Interviewer: The target is a MoaD family protein from Desulfurococcaceae, possibly just one domain of it, and the binder is an antibody Fv.

The target sequence is: MVKVRVKYFLWLADKAGCSLEEILLDNSTLFGLMEHIKASRPKLSKIIESILQGSSEIIVLVNNSSPRTLNLELKDGDEVVLMPPVSGG

The starting design is: VH: QVQLVQSGAEVKKPGASVKVSCKASGYRFAFHPMHWVRQAPGQGLEWMGYILPRIDLIKYNEKFRGKATMTSDTSASTAYMELSSLRSDDTAVYYCARLHTLTVKEDYWGQGTTVTVSS VL: DIVMTQSPSTLSASVGDRVTITCKASQDISNLLAWYQQKPGKAPKLLISDALNLQSGVPSRFSGSGSGTEFTLTISSLQPDDFATYFCQQVDQEPDTFGQGTKLEIK

The predicted pose of the binder on its target:
Amino acid sequence: MVKVRVKYFLWLADKAGCSLEEILLDNSTLFGLMEHIKASRPKLSKIIESILQGSSEIIVLVNNSSPRTLNLELKDGDEVVLMPPVSGG
Amino acid sequence: QVQLVQSGAEVKKPGASVKVSCKASGYRFAFHPMHWVRQAPGQGLEWMGYILPRIDLIKYNEKFRGKATMTSDTSASTAYMELSSLRSDDTAVYYCARLHTLTVKEDYWGQGTTVTVSS
Amino acid sequence: DIVMTQSPSTLSASVGDRVTITCKASQDISNLLAWYQQKPGKAPKLLISDALNLQSGVPSRFSGSGSGTEFTLTISSLQPDDFATYFCQQVDQEPDTFGQGTKLEIK
């Protein structure tokens, strides 16, 4: 079990119902985290699915770095940020 | 379609500086890391780092910390890399690239900028 | 830094040959490896991501295999357009590191 913090920026926080949450993960990969969020936050489900399919422009950071793959192993205390693209861009 | 167009070749003397530009089009410049990769003549590729313009996040390969300075101008969709205190072993082709990530499956590379440092 | 070691450094082959290039990582990188083709004077071209995933527009004669520390790029029937230098890249940990390259030459 790995405990991570997830931050939701801008309108993602409104859809999530919170700006910050702590999540305990059985599957400790970034993929496992995304599957957890998809299941636990229904209003984010389609947005997360687009991230999983590689078709999203949502910025995802892990410990303030841009991850290269969903297979990234997360560690206890890791911070994951989801930030939407700015409209008009 | 995504395009990355770099500034032209530069010839410099040791001790000078050079600033390479990389103009992006066809995608949202500010929301994707722009990577820099160098290739010395007859050598392999070296990853130098990236800038993520939206949040001004910059990550350097430690080898190039202090040598390279990465910046961007979001209004011009242009990334810059400045090399300082040039030496002859800084002679290389410098590429900008939008590399594949978890949300982007494809690479897009600039054409390269040759920097030659000679007396 | 993760060291990527390619073999061979140079490979001579004829059109129609099956060729294999190997890349070894100094530590386990799971499947977080890419393969690139580079022709003289050109930027590298991504062929394969995540060890196995063939990029759009890349001929099916190219394939990748491996995981952990040992990976291969295979060209099943070499074509004239395939004479180039090939690099592997790990993307598991920063800094990204590339293999030293394998030059594929016409015999």

Where does the antibody sit?

Designer: The site spans target strand residues I59, V60, L61 and M83, some helical residues, and loops covering G54 to I58, N64 to L72 and P84 to S87. HC and LC mark the antibody's heavy and light chains, each numbered sequentially. All structures and effects are computed rather than measured, with each effect coming from a comparison of predicted interfaces. Every design is judged against the baseline, the best one so far, and only a superior design replaces it.

Interviewer: What happens with HC K59->Y?

Designer: This CDR-H2 lysine rests against target S65. The replacement is predicted to impair binding severely. No reliable pose emerges, so I can only infer that a rigid ring fits poorly where a flexible, charged chain lies.

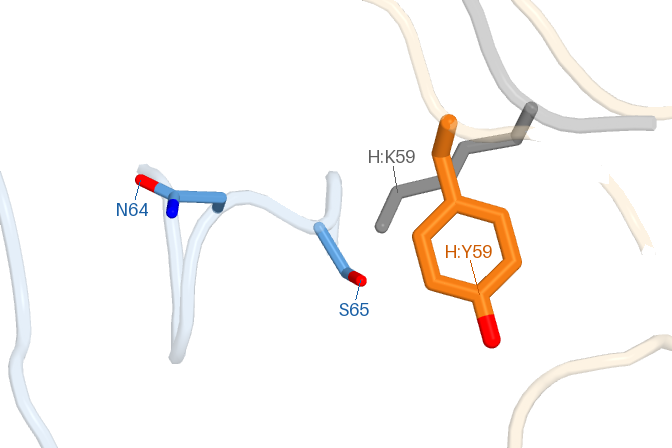
HC K59->Y is shown with the old side chain in gray, the new one in orange, and target N64 and S65 in blue. Each close-up shows one of several predicted models, with close polar atoms joined by dashes; the description keeps to bonds found in a majority of the models.

Interviewer: And HC T103->L, in CDR-H3?

Designer: The threonine contacts target S56. By the score, this design is about level with the baseline, so threonine stays. Leucine only grazes target G54, S56 and I58, and HC R28 loses contact with target G89. The extra hydrophobic surface probably finds little to bury itself against.

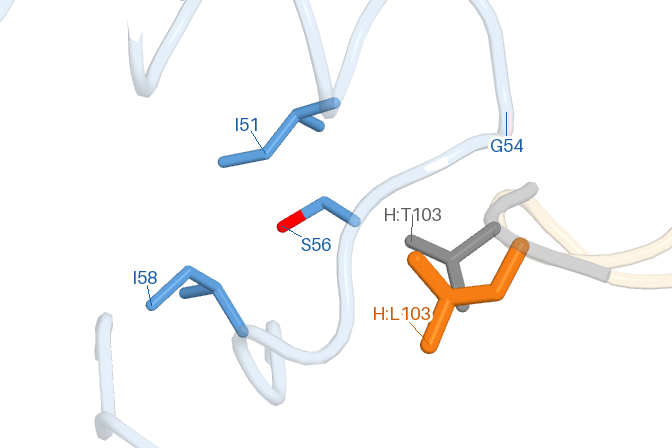
HC T103->L appears beside target I51, G54, S56 and I58.

Interviewer: What about HC L57->N?

Designer: This CDR-H2 leucine lies against target N64. Predicted binding is essentially unchanged, and leucine is retained. Asparagine hydrogen-bonds to the backbone and side chain of target N64, which HC K59 now also touches, while HC R28 leaves target G89. The new bonds may merely repay the cost of stripping water from polar groups.

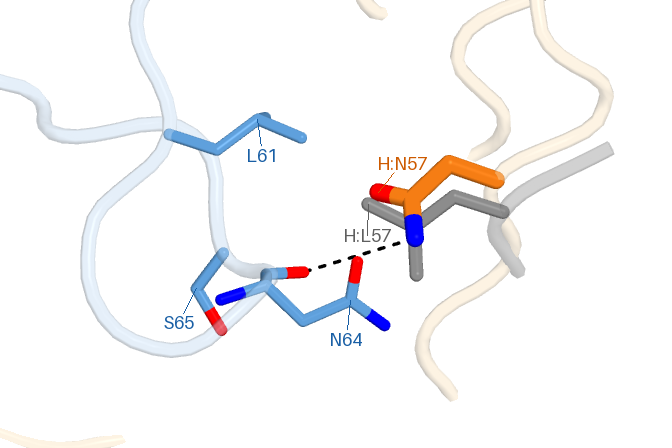
HC L57->N is drawn with target L61, N64 and S65.

Interviewer: How does LC D96->E fare?

Designer: The aspartate, in CDR-L3, forms a salt bridge with target R68. This design is superior by the score and becomes the baseline. Glutamate keeps the bridge, while HC R28 loses its contact with target G89. The longer side chain may bring the charges together more comfortably, though the contacts alone do not explain the gain.

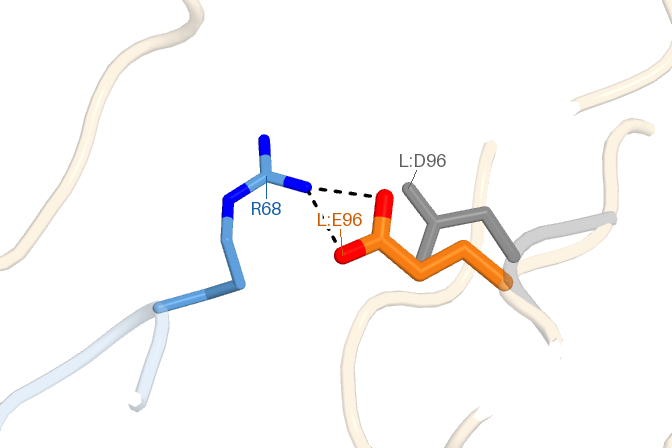
LC D96->E is shown with target R68.

Interviewer: What does HC R54->W do?

Designer: This CDR-H2 arginine leans on target I59 and V86. The score hardly moves, so arginine remains. Tryptophan touches both and adds target P85. The ring plausibly substitutes for the arginine's hydrocarbon stretch on this nonpolar patch, without a net advantage.

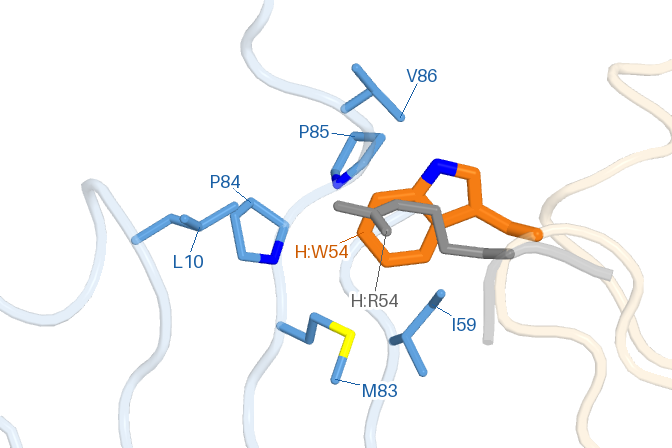
HC R54->W appears with target residues including I59, P85 and V86.

Interviewer: And HC L57->F?

Designer: The baseline leucine contacts target N64. With phenylalanine the design is far inferior by the score, and its placement on the target is uncertain. Since the similarly sized asparagine is tolerated in place of leucine, the likely problem is the ring's bulk.

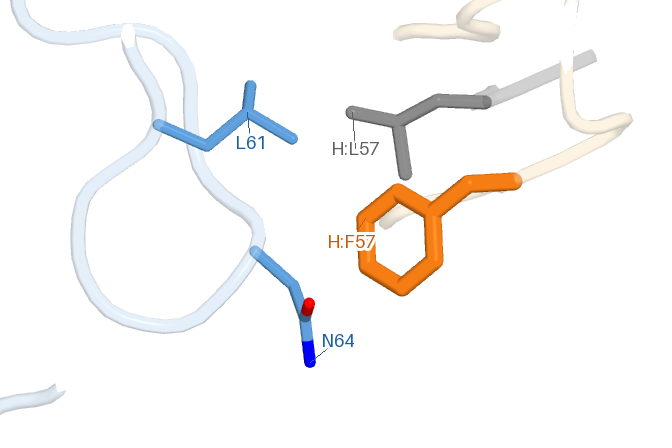
HC L57->F is drawn beside target L61 and N64.

Interviewer: What follows from HC I55->D?

Designer: This CDR-H2 isoleucine sits against target M83. The replacement is predicted to impair binding greatly, leaving no dependable pose to inspect. Presumably it removes a hydrophobic contact and puts a charge beside a methionine that cannot compensate for it.

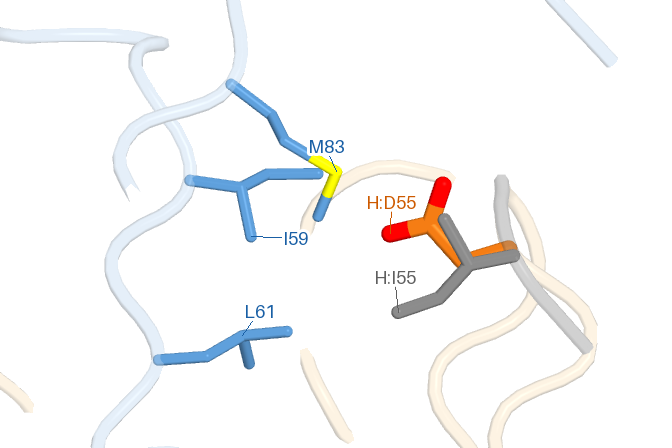
HC I55->D is shown near target I59, L61 and M83.

Interviewer: How about HC L102->V?

Designer: This CDR-H3 leucine nestles among target V60, P67, T69 and L70. Valine is predicted to improve binding greatly, and joins LC E96 in the baseline. It touches the same residues, but HC T103 now forms backbone-to-backbone hydrogen bonds with target S55 and S56, and HC H32 reaches target E57. The shorter side chain probably lets the loop settle closer while still filling the pocket.

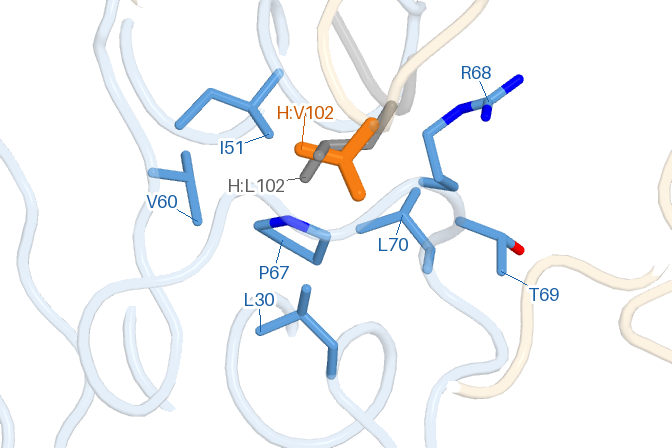
HC L102->V appears among target residues including V60, P67, T69 and L70.

Interviewer: What about HC F31->V, in CDR-H1?

Designer: The phenylalanine touches target P85 and V86 in the baseline. The score rates valine superior, so it is carried forward too. It contacts target E57, I59 and P85. HC R28 also reaches target P85, and HC R54 gains target M83 and a hydrogen bond to the backbone of target P84. In exchange, HC H32 loses target E57 and HC L57 loses target L61. Removing the ring may give neighboring side chains better access.

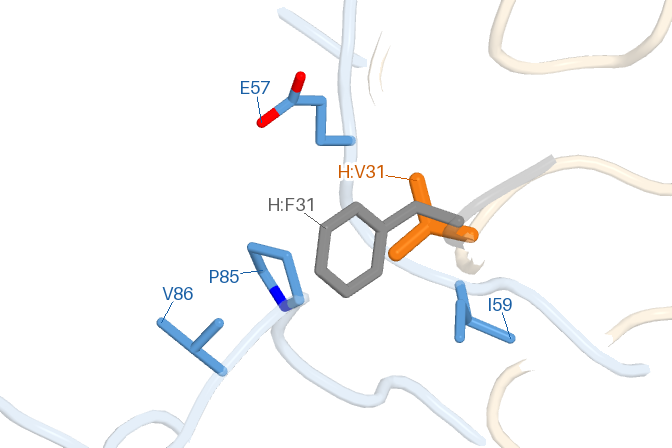
HC F31->V is drawn with target E57, I59, P85 and V86.

Interviewer: And HC R28->H, in the same loop?

Designer: The arginine makes a salt bridge with target E57 and touches target P85. The two designs are comparable by the score, so arginine stays. Histidine lies against target E57 and hydrogen-bonds to it, while HC K105 no longer rests on target Q53. A polar partner seems sufficient here, even without the salt bridge.

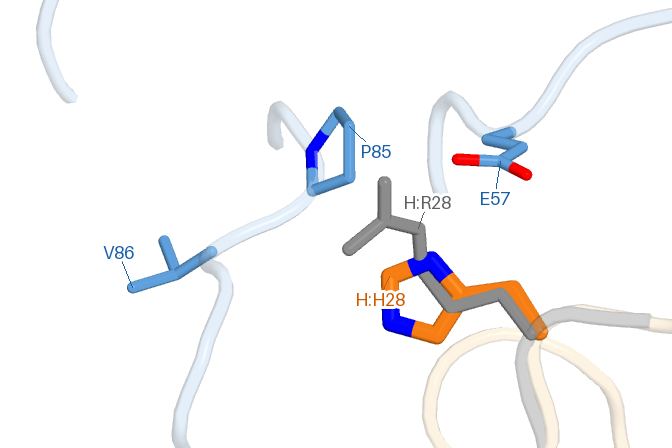
HC R28->H is shown beside target E57, P85 and V86.

Interviewer: What happens with HC R54->A?

Designer: The arginine now contacts target I59, M83 and P85 and bonds to the backbone of target P84. Predicted binding is about the same, and the baseline stands. Alanine just brushes target I59 and V86. HC H100 loses a hydrogen bond to target R68, and HC K105 its packing against target Q53. The arginine apparently contributes less than its contacts suggest.

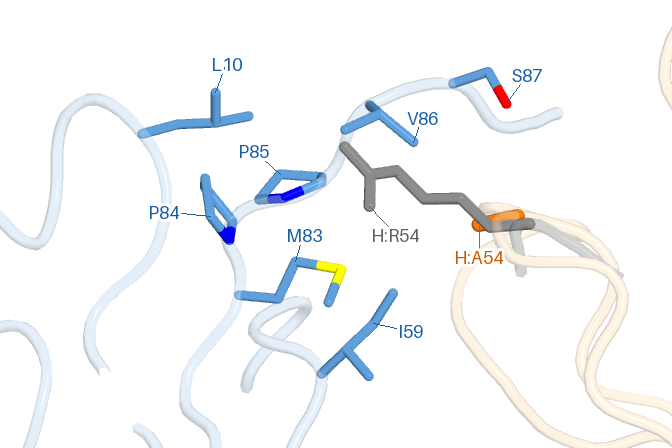
HC R54->A appears with target residues including I59, M83, P84 and V86.

Interviewer: And HC R54->M?

Designer: This replaces the same arginine, on target I59, M83, P84 and P85. The result is a near tie by the score, so it is not kept. Methionine covers target I59, M83, P85 and V86. HC L52 gains target I59 and HC L57 gains target L61, while HC K105 stops packing against target Q53. With such different side chains faring alike, this position looks permissive.

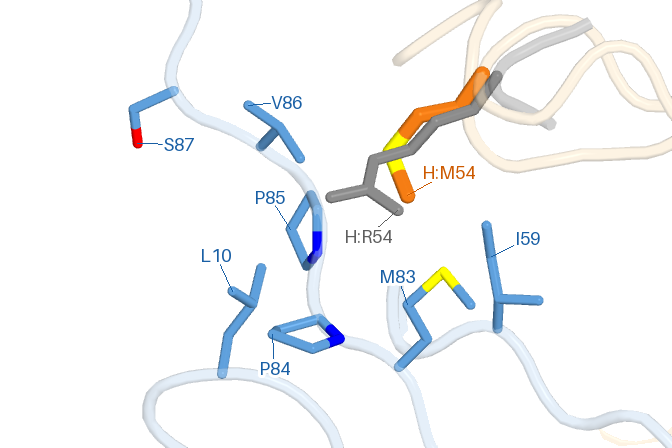
HC R54->M is drawn with target residues including I59, M83, P85 and V86.

Interviewer: How does HC V102->T compare?

Designer: The valine sits among target V60, P67, T69 and L70. Threonine is inferior by the score, so valine remains. Contact with target V60 disappears while the others persist, and LC N31 loses target N71. Threonine has nearly valine's shape, which suggests that its hydroxyl is unwelcome in this largely nonpolar pocket.

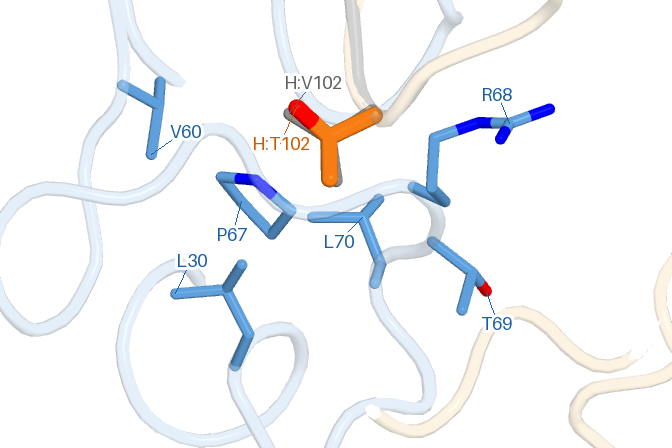
HC V102->T is shown among target residues including V60, P67, T69 and L70.

Interviewer: What does HC Y50->I do?

Designer: This CDR-H2 tyrosine lies on target S66 and hydrogen-bonds to its backbone. Isoleucine is predicted to impair binding sharply. It scarcely reaches target S66. Although HC V102 gains a backbone hydrogen bond with target P67, packing is lost between HC L57 and target N64, HC K59 and target S65, and LC L32 and target N71. Tyrosine's reach and hydroxyl probably help seat that whole target loop.

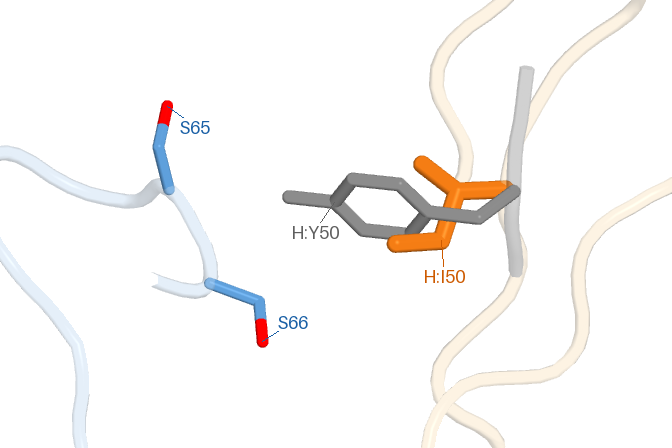
HC Y50->I appears beside target S65 and S66.

Interviewer: What about HC L57->K?

Designer: The leucine still rests on target N64. By the score, lysine is inferior. It keeps that contact and bonds to the backbone of target N64, but HC K59 loses its own bond there and its packing against target S65. The long lysines may compete or repel each other, consistent with the compact leucine and asparagine suiting this position.

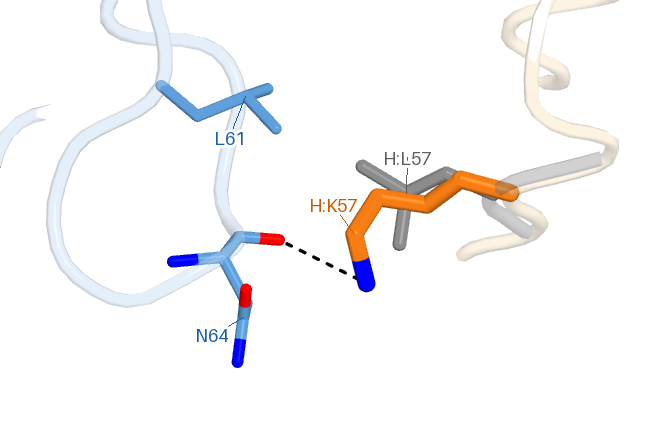
HC L57->K is drawn with target L61 and N64.

Interviewer: Which design ranks highest overall?

Designer: The one combining LC D96->E, HC L102->V and HC F31->V. It is far superior to the start by the score, and its interface is predicted with confidence.

Its sequence is: VH: QVQLVQSGAEVKKPGASVKVSCKASGYRFAVHPMHWVRQAPGQGLEWMGYILPRIDLIKYNEKFRGKATMTSDTSASTAYMELSSLRSDDTAVYYCARLHTVTVKEDYWGQGTTVTVSS VL: DIVMTQSPSTLSASVGDRVTITCKASQDISNLLAWYQQKPGKAPKLLISDALNLQSGVPSRFSGSGSGTEFTLTISSLQPDDFATYFCQQVDQEPETFGQGTKLEIK

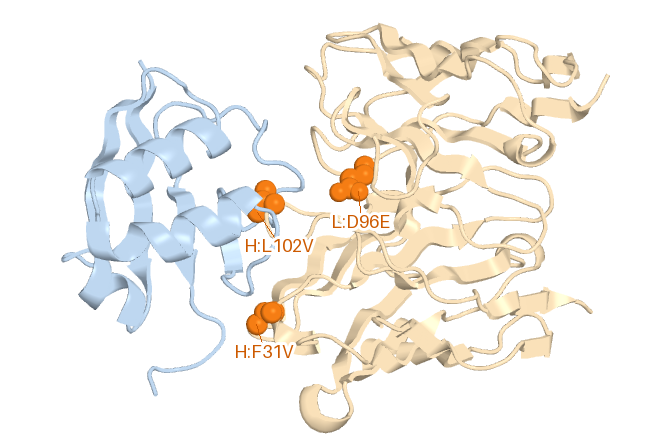
The final complex shows the target in pale blue and the binder in pale orange, with side chains that differ from the start as orange spheres.

Interviewer: So what does this target want from a binder?

Designer: The predictions favor small hydrophobic side chains in two places: valine at HC 102, among target V60, P67, T69 and L70, and valine at HC 31, near target I59 and P85. They prefer glutamate to aspartate at LC 96, opposite target R68. In CDR-H2, they favor keeping HC Y50 on target S66, hydrophobic HC I55 on target M83, HC K59 by target N64 and S65, and a compact leucine or asparagine at HC 57.

They disfavor an aromatic ring at HC 57 or HC 59, lysine at HC 57, a negative charge at HC 55, a hydroxyl at HC 102 and a short aliphatic residue at HC 50. HC 28, HC 54 and HC 103 tolerate the replacements examined, and HC 54 shows that additional contacts need not improve predicted binding.